# Reading a minibinder's interface with an ACC oxidase homolog

The starting design is a 78-residue minibinder that lays a strand and a helix against its target, 1-aminocyclopropane-1-carboxylate (ACC) oxidase homolog 1 from Rosaceae.

Starting design: MNLIFIVKPSKLKGFSLEKVFKAIFRALIKLYKDDDEKKEEVEFKDDDGYKIKARLNDDGTILITIKNPDGKEATIIV

Target: MFDEMPERDAFAWTTMSIKLSGHYYPACPEPDLTLGTIKHSDPSLLTLVLQDKSNGLQVLHNDQWVDVPAVDEAFVANIGDFMQLLSNDKFKSVEHRVLATSLGKPRISAATFFLPCAKDIHKPCGPIKELLSDNSPPIYRITSYAEFMSHYTVEGQIGVRALPHFKL

Binder residues L3, F5 and V7 form backbone hydrogen bonds with target I79, A77 and F75, pairing with a target strand. The binder's first helix sets L17, F21, F25, L28 and I29 against a mostly hydrophobic surface that includes target L46, L48, M83, F91 and F114.

Structures and the effects of each replacement are inferred by computation, not measured.

## Trial 1: F25Y

Suppose F25Y is introduced into the binder. What happens to its binding?

Result: It probably weakens. Binder F25 sits in the helix against target L46, I79 and M83, and with tyrosine the binder cannot be placed reliably. The added hydroxyl may be costly to bury among these nonpolar side chains.

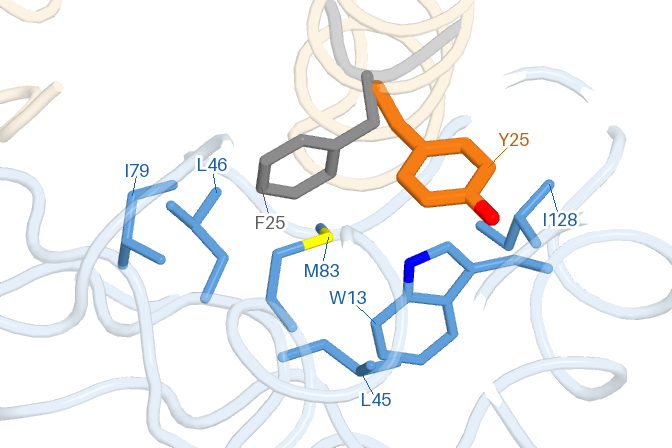
F25Y near target L46, I79 and M83, with the old side chain gray, the new one orange and target residues blue. Only one of the repeated predictions is pictured each time, with dashes for its possible hydrogen bonds; some don't hold up in repeat predictions, and the text doesn't count them.

## Trial 2: L28Y

Is there any binding penalty from L28Y?

Result: Yes, a penalty is predicted. Binder L28 rests on target F91 from the helix. The tyrosine variant has no dependable docked position, so poor accommodation of the larger ring is only a possible explanation. The starting design remains the running best.

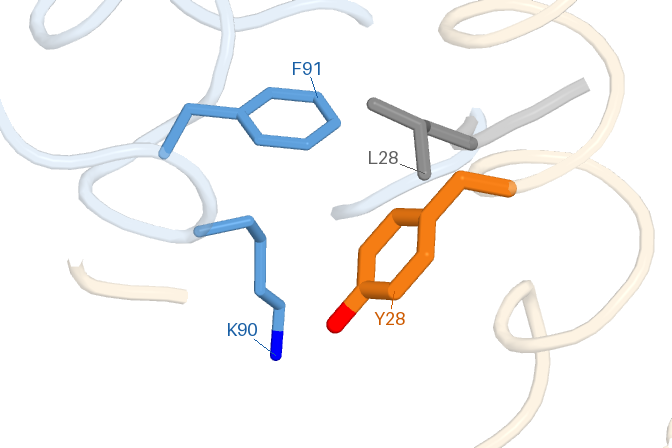
L28Y beside target K90 and F91.

## Trial 3: L3P

For the L3P variant, in which direction does binding change, if at all?

Result: Sharply upward in the prediction, making this the running best. In the binder's opening loop, proline keeps the backbone hydrogen bond to target I79 but trades leucine's packing against target I79 and F91 for V94. Binder M1 gives up its backbone bonds to target K90 and K92 and settles against I79, while binder F5 reaches target L46. Proline restricts the backbone, which may hold this end of the chain in a better-fitting shape.

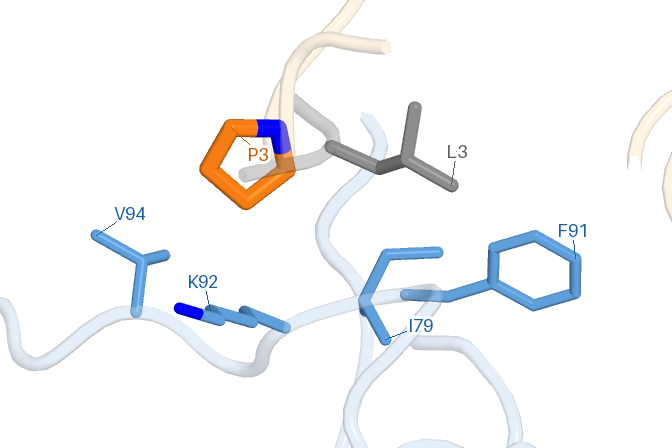
L3P among target I79, F91, K92 and V94.

## Trial 4: I6T

Suppose the running best receives I6T. How does binding respond?

Result: It likely weakens. On the binder's strand, I6 lies against target V71 and V76, whereas threonine only grazes target F75. Both side chains are branched and suit strands, so the loss probably reflects threonine's smaller, more polar surface.

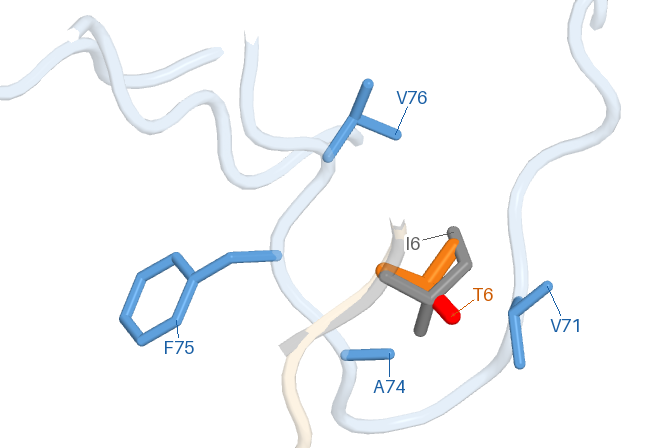
I6T with target V71, F75 and V76.

## Trial 5: V7I

Does V7I carry a binding penalty?

Result: No, it brings a predicted bonus and joins the running best. This binder strand position retains its backbone hydrogen bond and packing with target F75, and now also reaches target A77. Isoleucine's extra carbon appears to fill spare room without disturbing the strand pairing.

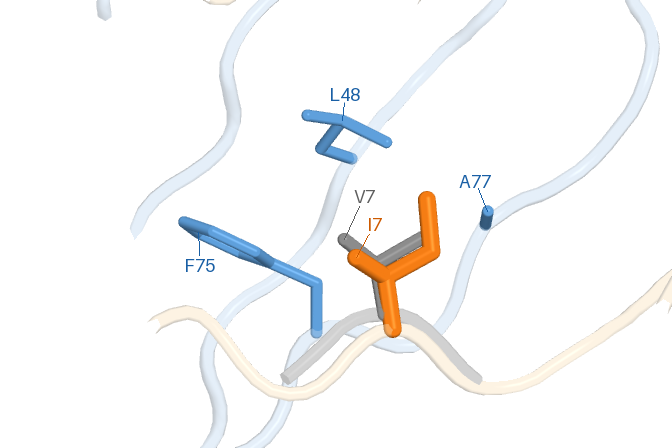
V7I near target L48, F75 and A77.

## Trial 6: I29Y

Which way, if either, does I29Y move binding?

Result: Downward, with a large predicted loss. Late in the binder's helix, I29 nestles among target F91, I128, E130 and L131. Tyrosine leaves the binder's placement uncertain, perhaps because its long, flat ring suits this site less well than a compact branch.

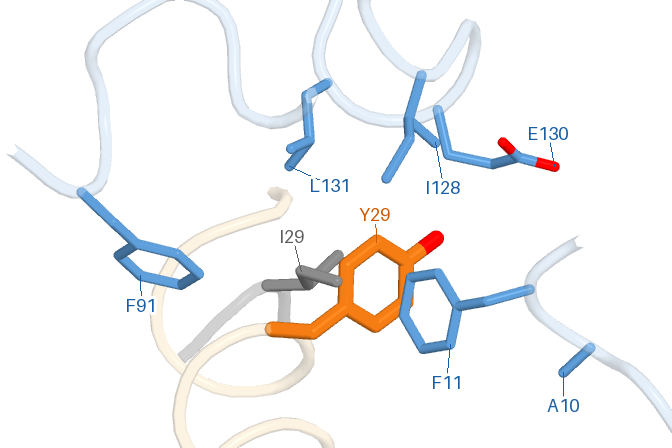
I29Y with target F91, I128, E130 and L131.

## Trial 7: L17V

Suppose L17V is introduced. What becomes of binding?

Result: It probably weakens greatly. Binder L17 spans target L48 and F114 from the helix, but the shorter valine reaches only F114. Binder F21, a turn away, also loses target L45 and M83, suggesting that leucine's reach helps seat the neighboring stretch of helix.

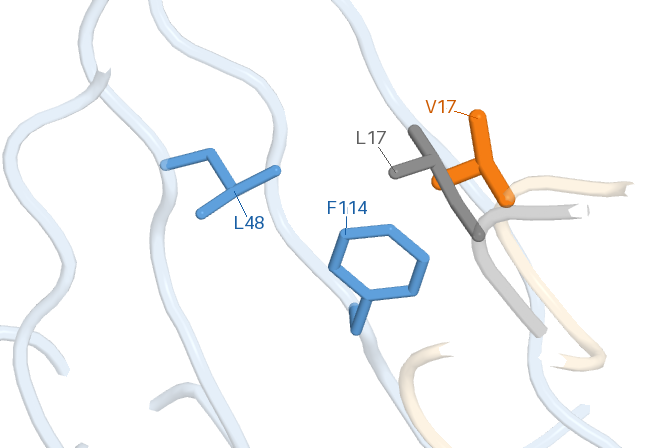
L17V beside target L48 and F114.

## Trial 8: K22Q

Any binding penalty from K22Q?

Result: Yes, one is expected. In the running best, K22 on the binder's helix leans against target F11 and T14. Glutamine only brushes target F11 and M16. Lysine's long hydrocarbon stem may supply packing that glutamine cannot, although the lost charge could matter too.

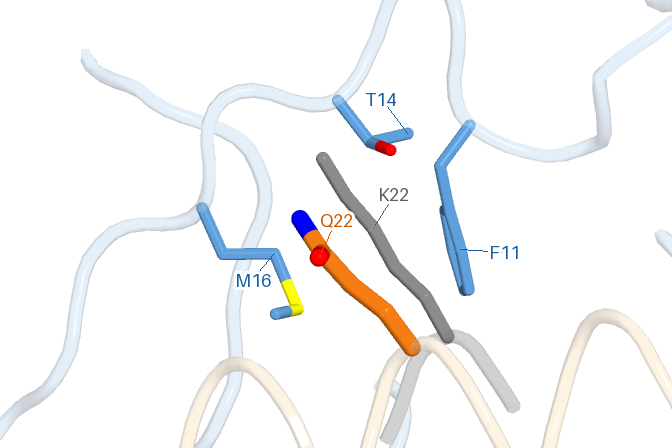
K22Q near target F11, T14 and M16.

## Trial 9: F21Q

For the F21Q variant, what is the direction of any change in binding?

Result: Steeply downward, as modelled. From the binder's helix, F21 touches target F11, L45, L46, M83 and F114, and glutamine retains only L46 and F114. Elsewhere, binder I4 exchanges target V76 for V94, and binder I29 loses target I128. A polar amide seems a poor substitute for a broad ring on this hydrophobic patch.

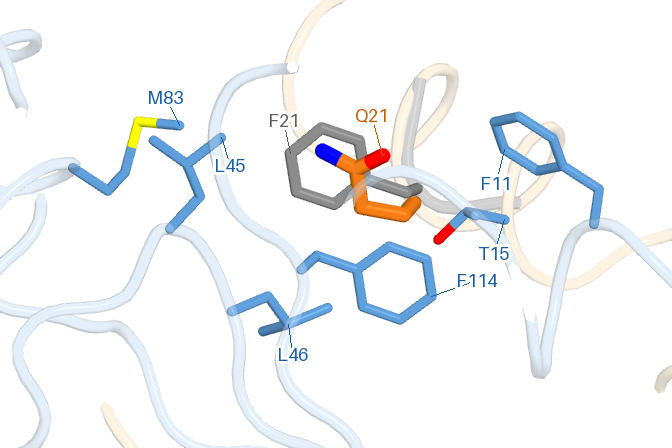
F21Q among target F11, L45, L46, M83 and F114.

## Trial 10: E18F+F25V

Suppose E18F+F25V is introduced into the binder's helix. What happens to binding?

Result: It likely becomes much weaker. Binder E18 makes only glancing contacts, while F18 engages target M16, I18 and F114. However, binder F25's packing against target F11, L46, I79, M83 and F91 dwindles with valine to faint contact with F11 and M83. The binder shifts, and its strand loses packing with target V76, L46 and A77. Removing the ring at position 25 is a plausible cause, but neither replacement is tested alone.

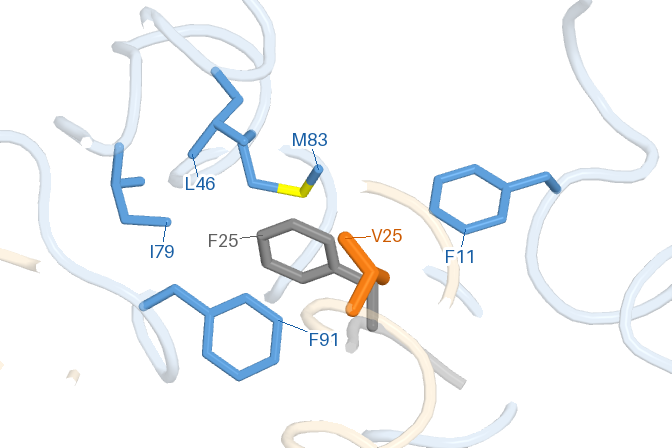
F25V with target F11, L46, I79, M83 and F91.

## Trial 11: P3Q+F25W

Is there a binding cost to P3Q+F25W?

Result: Yes, a heavy predicted cost. In the binder's loop, Q3 touches target K92 but lacks proline's backbone bond to I79 and contact with V94. In its helix, W25 gains target I128 but loses L46 and I79. Binder M1, F5 and I7 also lose packing. Tryptophan may be too bulky and glutamine too flexible, though their effects cannot be separated.

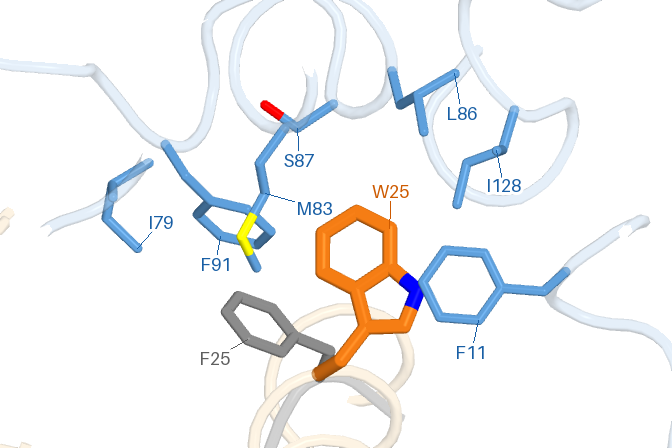
F25W near target F11, I79, M83, F91 and I128.

## Trial 12: P3L+K39P

In which direction, if any, does P3L+K39P shift binding?

Result: Downward, and predicted binding deteriorates markedly. Restoring binder L3 brings back M1's backbone bonds to target K90 and K92, while binder M1 and F5 lose target I79 and L46, respectively. Binder loop position 39 has no lasting target contact as either residue. The outcome agrees with trial 3, where the leucine arrangement fares worse despite its extra hydrogen bonds, but K39P could also affect the fold.

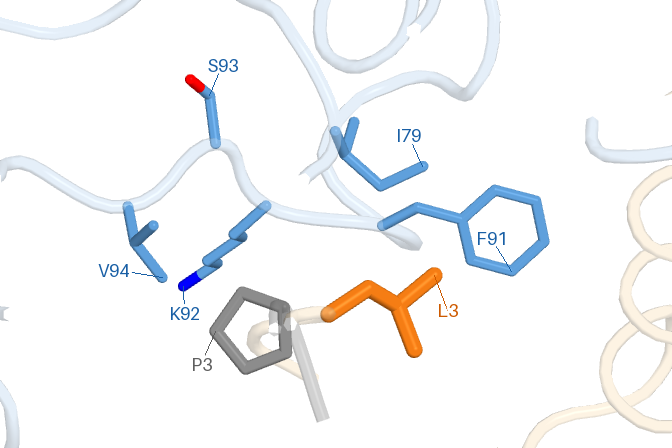
P3L beside target I79, F91, K92 and V94.

## Trial 13: I29L

Suppose the binder takes on I29L. How does its binding fare?

Result: It probably weakens severely. Binder I29 fits against target F91, I128, E130 and L131, yet its isomer leucine yields no trustworthy arrangement of the complex. Together with I29Y, this suggests that the site depends on isoleucine's particular shape as well as its hydrophobicity.

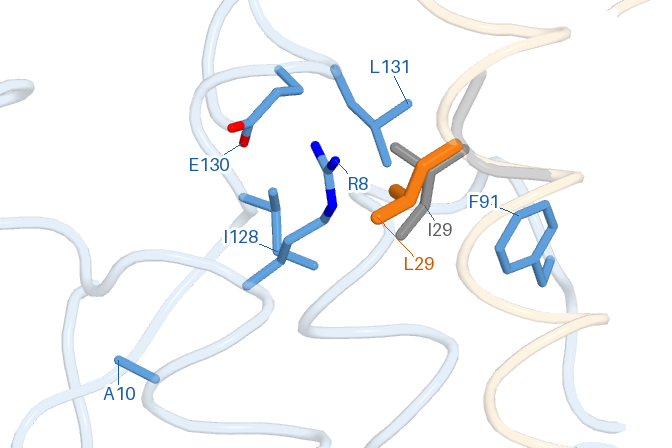
I29L among target F91, I128, E130 and L131.

## Trial 14: K8Y+K19L

Any binding penalty from K8Y+K19L?

Result: None; the pair is a predicted bonus, and both replacements enter the running best. In the loop after the binder's strand, K8 only skims target V71, E73 and A74, whereas Y8 lies against V71 and A74. Binder helix position 19 makes no consistent target contact before or after. The ring covering these small nonpolar residues offers an explanation, but leucine might also stabilize the helix, so the credit stays with the pair.

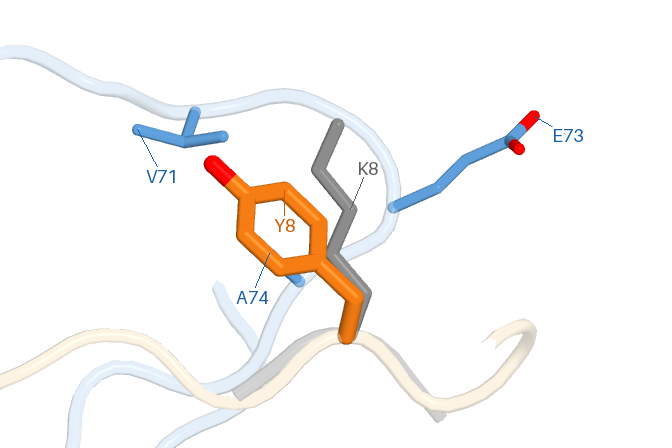
K8Y near target V71, E73 and A74.

## Trial 15: E18Q+D36E

For the E18Q+D36E variant, which way does binding go, if it changes?

Result: Downward, according to the prediction. Binder helix residue E18 lightly touches target F114, and Q18 is similarly marginal against target M16 and F114. Binder loop position 36 has no persistent contact in either form. The contacts do not explain this loss.

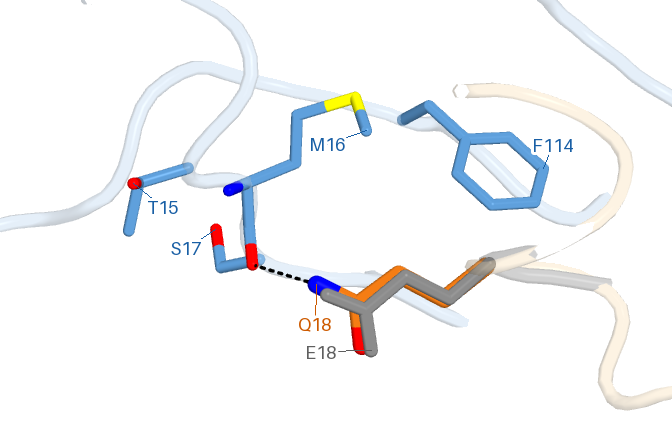
E18Q with target M16 and F114.

## The final design

The overall best carries L3P+V7I+K8Y+K19L. It is predicted to bind far better than the starting design, with a confidently modelled interface.

Final design: MNPIFIIYPSKLKGFSLELVFKAIFRALIKLYKDDDEKKEEVEFKDDDGYKIKARLNDDGTILITIKNPDGKEATIIV

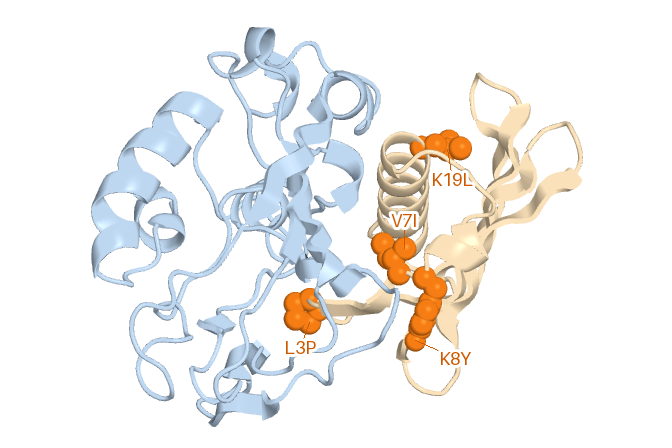
The whole final complex, with the target pale blue, the binder pale orange and side chains that differ from the start as orange spheres.

## What this target wants from a binder

The predictions favor backbone pairing from binder positions 3, 5 and 7 to target I79, A77 and F75, reinforced by nonpolar side chains. They prefer proline at position 3 and isoleucine at 6 and 7. Tyrosine at 8, over target V71 and A74, is favored in combination with binder L19.

Along the binder's helix, they favor closely fitted hydrophobic residues: L17 reaching target L48 and F114, F21 and F25 covering target L46 and M83, and L28 and I29 meeting target F91. Lysine is preferred to glutamine at binder position 22.

The predictions argue against adding polarity at binder positions 6, 21 or 25, shortening L17, and placing tyrosine at 28 or 29. Valine and tryptophan at 25 also look unpromising, though each appears only alongside another replacement. Shape seems to count as much as hydrophobicity, since at position 29 even leucine is a poor predicted substitute for isoleucine.